# Side-chain replacements in a minibinder for a tetratricopeptide repeat protein

The starting design was a 66-residue minibinder that lay against its target, a tetratricopeptide repeat protein from Phycisphaerae, through two helices and an N-terminal loop. All structures and outcomes described here were computed, not measured.

Target sequence: MSERIEQLQKLLETDPNDPFCLYGLAQEYGKEDDHEQAVAWYDRTLEADANYCYAYYHKAKSLDELDRTEEARETLERGIERAQAVGDEKALGELAGYLDALT

Starting binder: SEPLPSLEEQLEAARLLRKWIREDIAEMRRNPEAGSWAKRMGKEAHADRLTERIAELERRIAEAAQ

This is the structural model for those sequences.
């Protein structure tokens, strides 16, 4: 268990829906190749903030690593819709580019 | 049954995480190939959130000390 995971967990004990800490946990599990946990924590991130566009991108990467490619495409399509809704053209371009690479 | 982290423990955690995140950002700026836009922007947003949380924790600690 990494030192970052311990500190993120401490902050989540008192603020369990902080999307930034939830996202941070997902990334730490992804670094350890625990992509099932990474996906679970990205889902918790998106429950807390459905417009967390970075989470859609990285959740899709973890799903693809798990050979769950159809779920990865669906995740990217959701992220594209949210990026369009908030007017984030950079996120839109990154998400769309990754979706094209999976198709 | 473990108690929640004290305000001081929360403050130390927030400061360590912000330090590590800022180190990651600095590395990404020195090495443009080291990170994607999504990774860097996420880290910058998290560091900003931690700065807010640190200020909140510092106020609460000061109030508890009177």
């Amino acid at each position: 268990m990494s030192e970052r995971i311990e500190q993120l967990q401490k902050l989540l004990e008192t603020d369990p829906n902080d999307p930034f800490c939830l996202y941070g946990l997902a990334q730490e599990y992804g670094k350890e190749d625990d992509h099932e946990q990474a996906v679970a924590w990205y889902d918790r991130t998106l429950e807390a903030d459905a417009n967390y566009c970075y989470a859609y991108y990285h959740k899709a990467k973890s799903l693809d690593e798990l050979d769950r490619t159809e779920e990865a495409r669906e995740t990217l399509e959701r992220g594209i819709e949210r990026a369009q809704a908030v007017g984030d053209e950079k996120a839109l371009g990154e998400l769309a580019g990754y979706l094209d690479a999976l198709t | 049954s473990e108690p929640l982290p004290s305000l001081e423990e929360q403050l130390e955690a927030a400061r360590l995480l912000r330090k590590w995140i800022r180190e990651d950002i600095a590395e990404m700026r020195r090495n443009p190939e080291a990170g994607s836009w999504a990774k860097r922007m996420g880290k910058e947003a998290h560091a900003d959130r931690l700065t807010e949380r640190i200020a909140e924790l510092e106020r609460r600690i000061a109030e508890a000390a009177q």

The binder's loop and first helix followed the target's first helix, from Glu3 to Thr14. Its second helix reached target Asp18, Phe20, Cys21 and Lys90. Each variant was built on the best design so far, called the parent, and compared with it.

## The loop and the two helices

The first variant was Leu4Lys/Ala14Val. Binder Leu4 had rested against target Glu13, and Ala14 against target Leu11. The change seemed to hurt predicted binding badly. No reliable binding mode emerged, leaving it unclear which replacement was responsible.

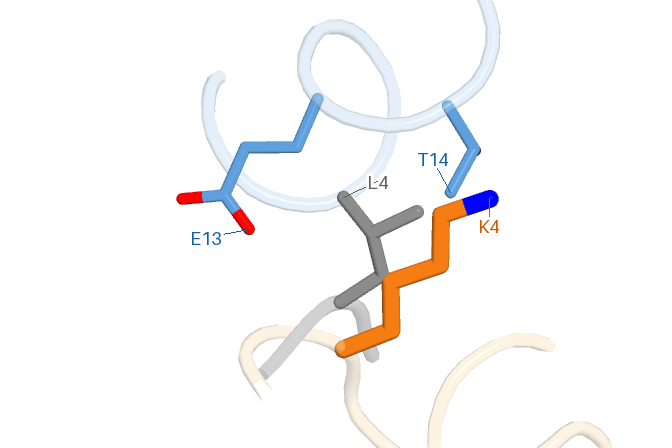
Leu4Lys overlaid on the parent's pose near Glu13 and Thr14, with the old side chain gray, the new one orange and target residues blue. Here and below, any dashes link polar atoms that lie close in one sampled model; the text goes by what most predictions agree on, which may be fewer bonds.

In Trp37Ile/Met41Asp/Asp48Glu, all on the second helix, only Trp37 had held a steady contact, with target Lys90. If these replacements were made, binding would be expected to improve, and the variant became the parent. Ile37 met target Tyr54, while Asp41 lay against Tyr54 and hydrogen-bonded to Tyr23. Glu48 made no lasting contact. Engaging the tyrosines may have helped, although no replacement was tested alone.

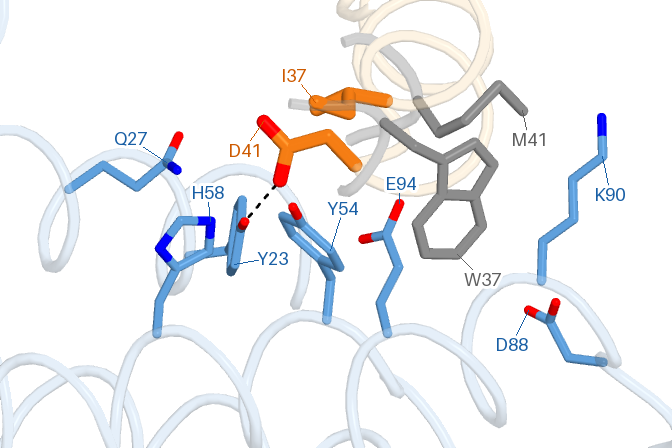
Trp37Ile and Met41Asp, with target Tyr23, Tyr54 and Lys90.

Gln10Leu removed a first-helix amide that had hydrogen-bonded to target Thr14. According to the structural model, it greatly decreased binding. Leucine only grazed target Asp15, and the binder shifted, pulling Pro5 away from target Lys10 and Glu13. The hydrogen bond, which leucine cannot make, may have helped position this end of the binder.

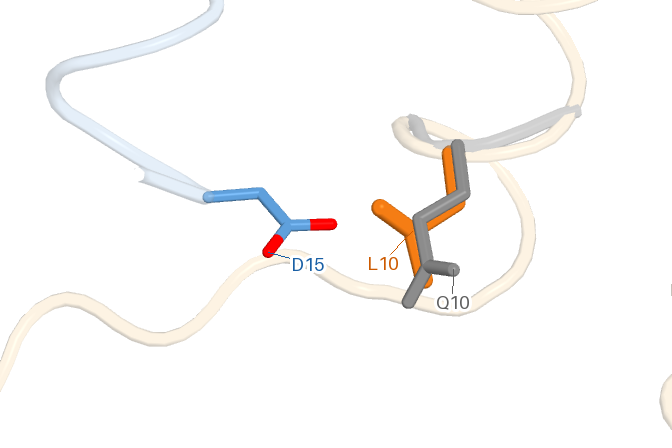
Gln10Leu near target Asp15, with the parent overlaid on the variant's pose.

Leu4Pro altered a loop residue that lay on target Glu13 and Thr14. It seemed to do little to predicted binding, and the parent was kept. Proline only brushed Glu13, suggesting that the leucine's contacts were dispensable.

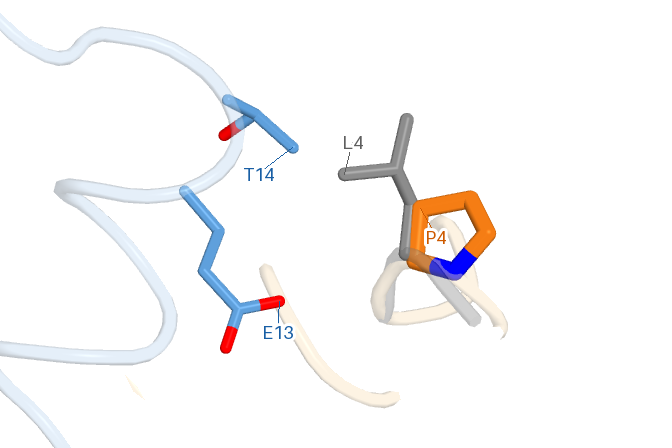
Leu4Pro beside target Glu13 and Thr14.

Gln10Leu/Ala13Leu combined removal of the bond to Thr14 with enlargement of an alanine nestled among target Gln7, Lys10 and Leu11. With both replacements, predicted binding would be severely compromised. The binder shifted again, and Leu13 touched only Leu11. Since Gln10Leu alone had a similar effect, little could be concluded about position 13.

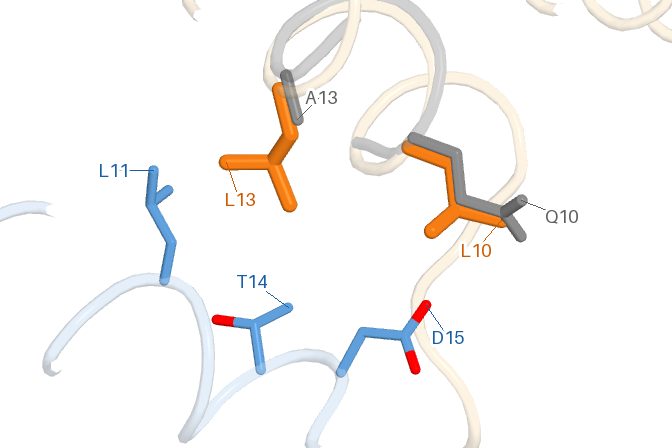
Gln10Leu/Ala13Leu near target Leu11, Thr14 and Asp15, with the parent overlaid on the variant's pose.

Ala14Ile/Ile37Val changed one residue that skimmed target Leu11 and another that lay against target Tyr54. The model indicated a large decrease in binding. In a shifted pose, Ile14 had no steady partner, Val37 just reached target Glu94, and Gln10 lost its bond to Thr14. Either added bulk at 14 or reduced reach at 37 could have contributed.

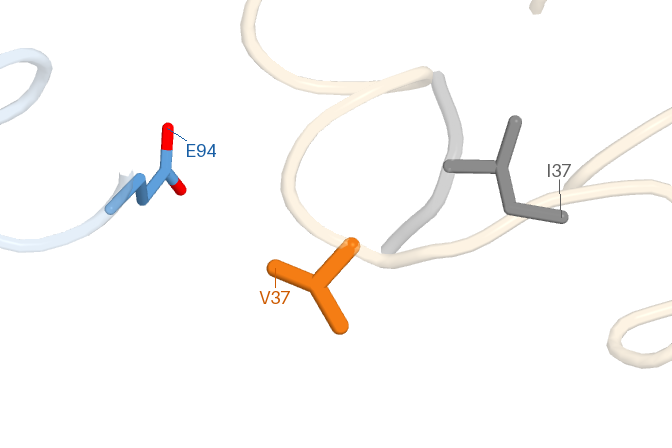
Ile37Val near target Glu94, with the parent overlaid on the variant's pose.

Pro5Tyr placed an aromatic ring in the loop, where proline had touched target Lys10, Glu13 and Thr14. Predicted binding seemed essentially unchanged, so the parent stayed. Tyrosine retained the contacts with Lys10 and Glu13, apparently gaining little from its extra size.

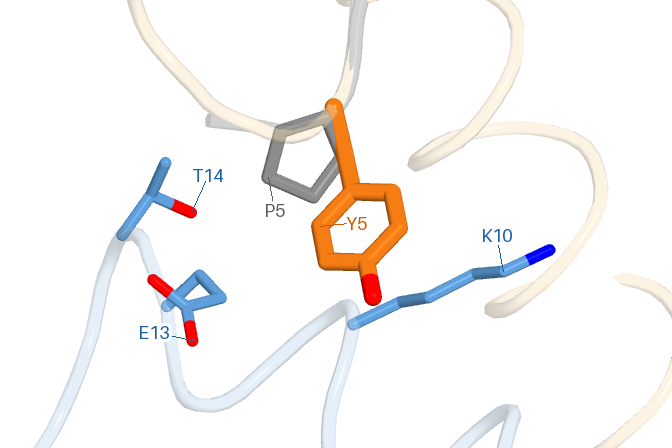
Pro5Tyr with target Lys10, Glu13 and Thr14.

## The faces opposite target Arg4, Leu11 and Tyr54

Trp20Gln replaced a first-helix ring that spread across target Glu3, Arg4 and Gln7. If it were made, binding would be expected to weaken. Glutamine reached only Arg4, and binder Leu17 also lost touch with Gln7. The broad indole probably covered the hydrocarbon portions of these polar side chains better than a narrow amide could.

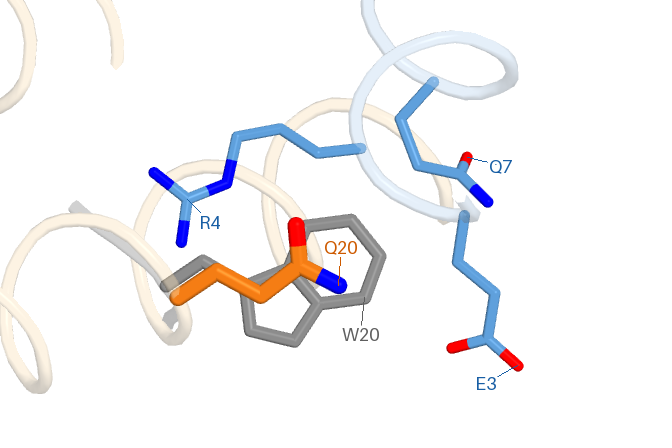
Trp20Gln with target Glu3, Arg4 and Gln7.

Pro3Leu/Ala14Glu/Arg40Ile involved slight contacts of Pro3 with target Glu13 and of Ala14 with target Leu11, along with an arginine close to the like-charged target Lys90. According to the model, the combination sharply decreased binding, and the binder could not be placed reliably. Every variant that enlarged Ala14 had now fared badly, hinting at limited room, but each carried other replacements too.

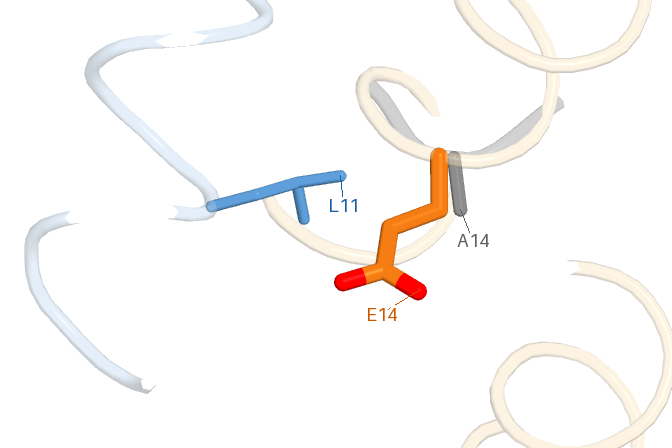
Ala14Glu overlaid on the parent's pose beside target Leu11.

Asp41Tyr exchanged the aspartate that hydrogen-bonded to target Tyr23 and touched Tyr54. It seemed to make little difference to predicted binding and was not retained. The ring lay against target Tyr54 and Lys90, and this packing may have offset the lost hydrogen bond.

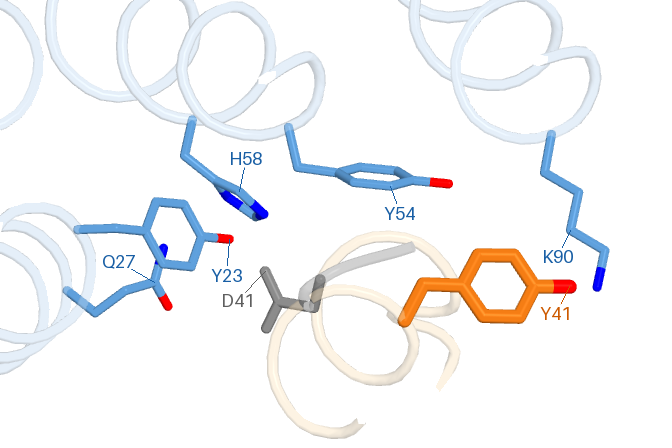
Asp41Tyr among target Tyr23, Tyr54 and Lys90.

Leu17Phe enlarged a first-helix residue seated on target Gln7, Leu8 and Leu11. With this replacement, predicted binding would be compromised. Phenylalanine kept Leu8 and reached target Arg4, but left Gln7 and Leu11. Both side chains are hydrophobic, so shape probably made the difference.

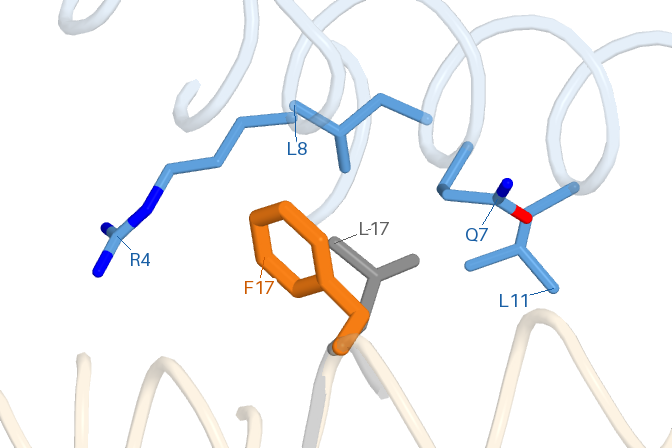
Leu17Phe with target Arg4, Gln7, Leu8 and Leu11.

Ala13Thr/Leu17His introduced polar groups at two positions that had both touched target Gln7 and Leu11. Modelled binding fell steeply, and no dependable arrangement of the complex was found. Burying polar atoms against the target's leucines may have been costly, although the two replacements could not be judged separately.

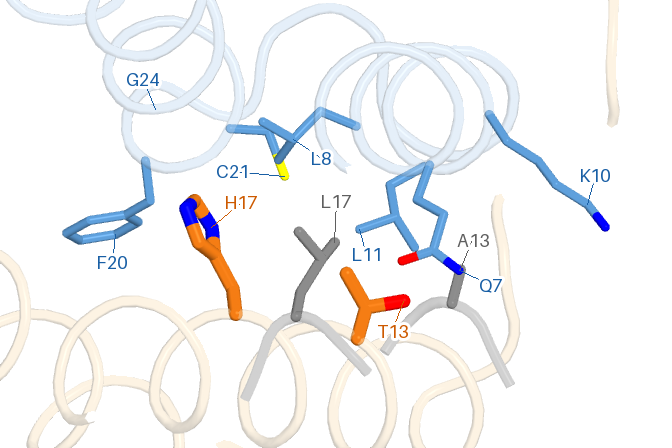
Ala13Thr/Leu17His with target Gln7, Leu8, Lys10 and Leu11.

Pro5His/Leu16Asp/Asp41Thr altered the loop's contact with target Lys10, Glu13 and Thr14, the leucine against Gln7, and the aspartate bonded to Tyr23. The change seemed to hurt predicted binding. His5 kept Lys10 and Glu13, Asp16 hydrogen-bonded to Gln7, and Thr41 touched only Tyr54. Positions 5 and 41 had each tolerated tyrosine, which cast some suspicion on the charge at 16 without establishing it as the cause.

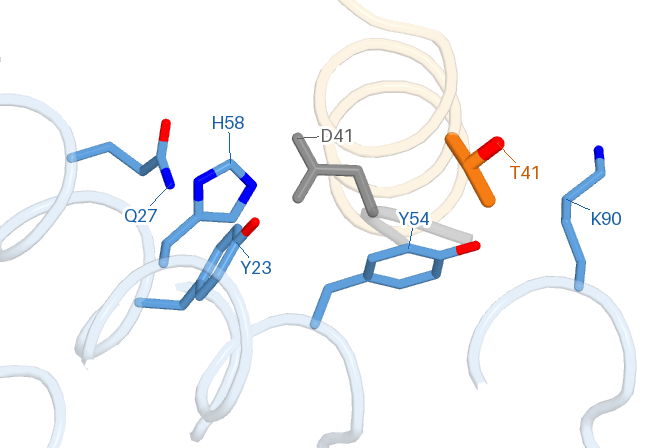
Asp41Thr near target Tyr23 and Tyr54.

Ala38Tyr enlarged a second-helix residue that had no steady contact with the target. If it were made, binding would be expected to improve, and this variant became the parent. The ring settled against target Tyr54, Tyr57, Ala91 and Glu94, probably covering a partly aromatic surface beyond alanine's reach. Binder Arg49 also gained salt bridges to target Asp15 and Asp18.

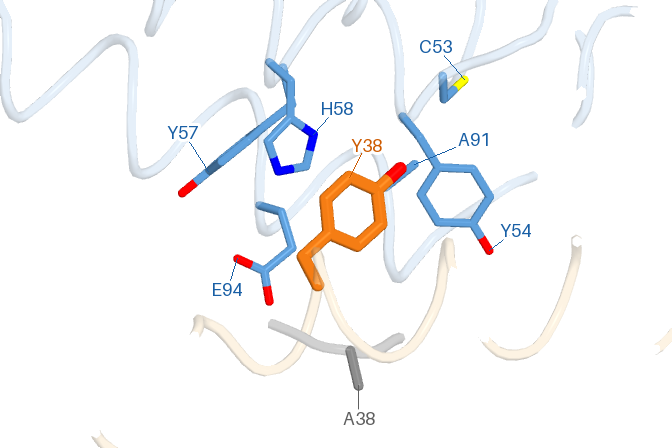
Ala38Tyr among target Tyr54, Tyr57, Ala91 and Glu94, with the parent overlaid on the variant's pose.

Trp20Ile put a branched aliphatic side chain in place of the ring over target Glu3, Arg4 and Gln7. According to the structural model, it greatly decreased binding, leaving no credible binding mode. As with glutamine, the smaller side chain probably could not span this surface, and hydrophobicity alone was no substitute.

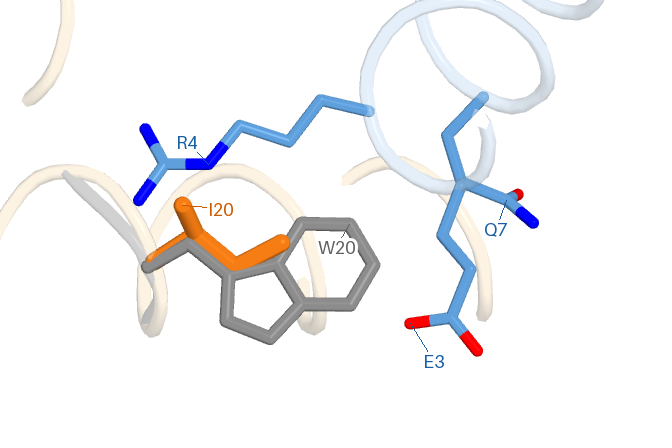
Trp20Ile overlaid on the parent's pose near target Glu3, Arg4 and Gln7.

## The target's first helix and adjoining acidic loop

In Glu44Lys/Arg53Lys, Glu44 had lacked a steady partner. Arg53 had lain against target Leu11, hydrogen-bonded to its backbone and to Thr14, and formed a salt bridge with Asp18. The change seemed to help predicted binding, and the variant became the parent. Lys53 traded those interactions for a salt bridge to target Asp15, while Lys44 remained unengaged. These contacts did not explain the gain, though added positive charge may have suited the acidic target.

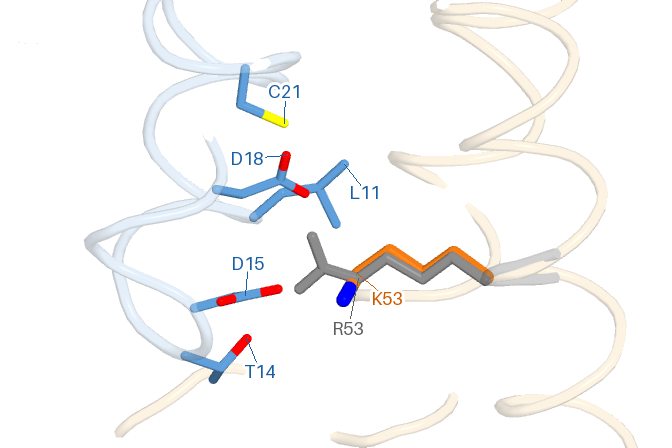
Arg53Lys with target Leu11, Thr14, Asp15 and Asp18.

Gln10Leu/Arg40Glu removed the hydrogen bond to target Thr14 and reversed the charge of a residue that now had no steady contact. If both replacements were made, binding would be expected to weaken. Leu10 fitted against target Lys10, Leu11 and Thr14, and Glu40 found no partner, but binder Arg49 lost its salt bridges. The result again suggested that leucine could not stand in for the amide, although Glu40 may have contributed.

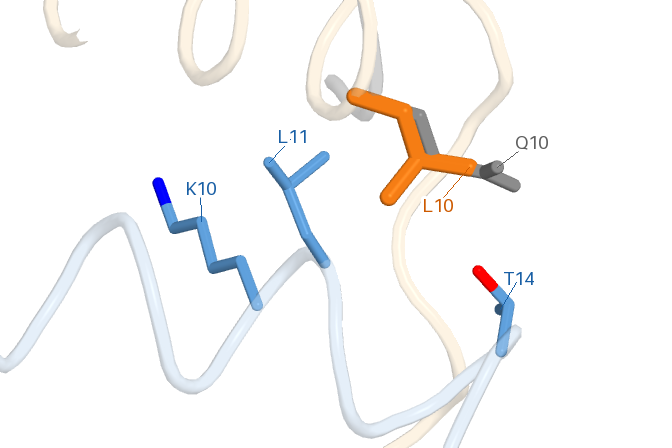
Gln10Leu with target Lys10, Leu11 and Thr14.

Trp20Ile was then tested in the current parent, again removing the ring from target Glu3, Arg4 and Gln7. Modelled binding dropped sharply, and the binder's position was once more uncertain. The new lysines apparently could not compensate for the missing tryptophan.

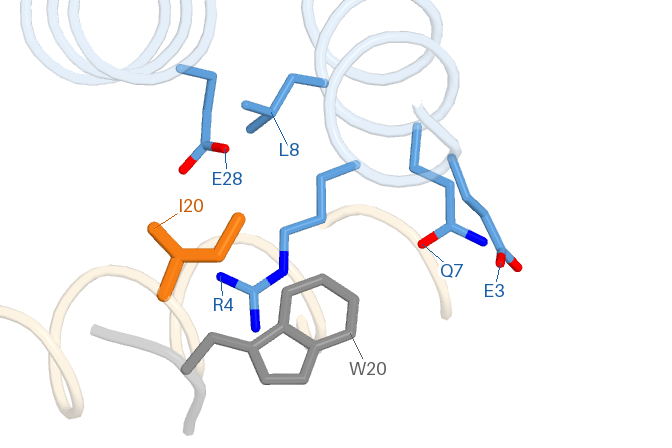
Trp20Ile with target Glu3, Arg4 and Gln7.

## The assembled interface

The best design carried Trp37Ile/Ala38Tyr/Met41Asp/Glu44Lys/Asp48Glu/Arg53Lys. It was predicted to bind far better than the starting design, with a confidently modelled interface.

Final binder: SEPLPSLEEQLEAARLLRKWIREDIAEMRRNPEAGSIYKRDGKKAHAERLTEKIAELERRIAEAAQ

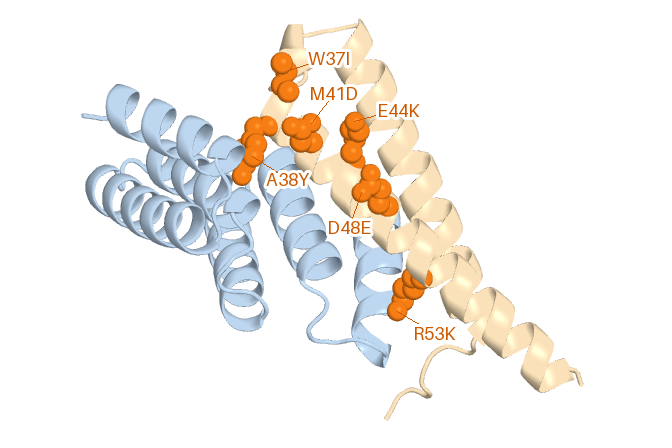
The final complex, with the target pale blue, the binder pale orange and side chains that differ from the start as orange spheres.

Along the target's first helix, the predictions favored a broad aromatic ring at binder position 20 over target Glu3, Arg4 and Gln7, leucine at 17 against Leu8 and Leu11, and a hydrogen-bonding glutamine at 10 opposite Thr14. Binder Asp24 paired with target Arg4, but was never varied.

On the binder's second helix, they favored tyrosine at 38 against target Tyr54 and Tyr57, the only gain traced to a single replacement. The best design also placed positive side chains at 49 and 53 by the acidic loop containing target Asp15 and Asp18. Its Asp41 ultimately paired with target Lys90, although that position and loop positions 4 and 5 each tolerated an alternative.

The predictions argued against shrinking Trp20, putting an aromatic ring at 17, or giving up the amide at 10. More tentatively, since these were changed only in combinations, they favored keeping alanine at 13 and 14 and avoiding a negative charge at 16.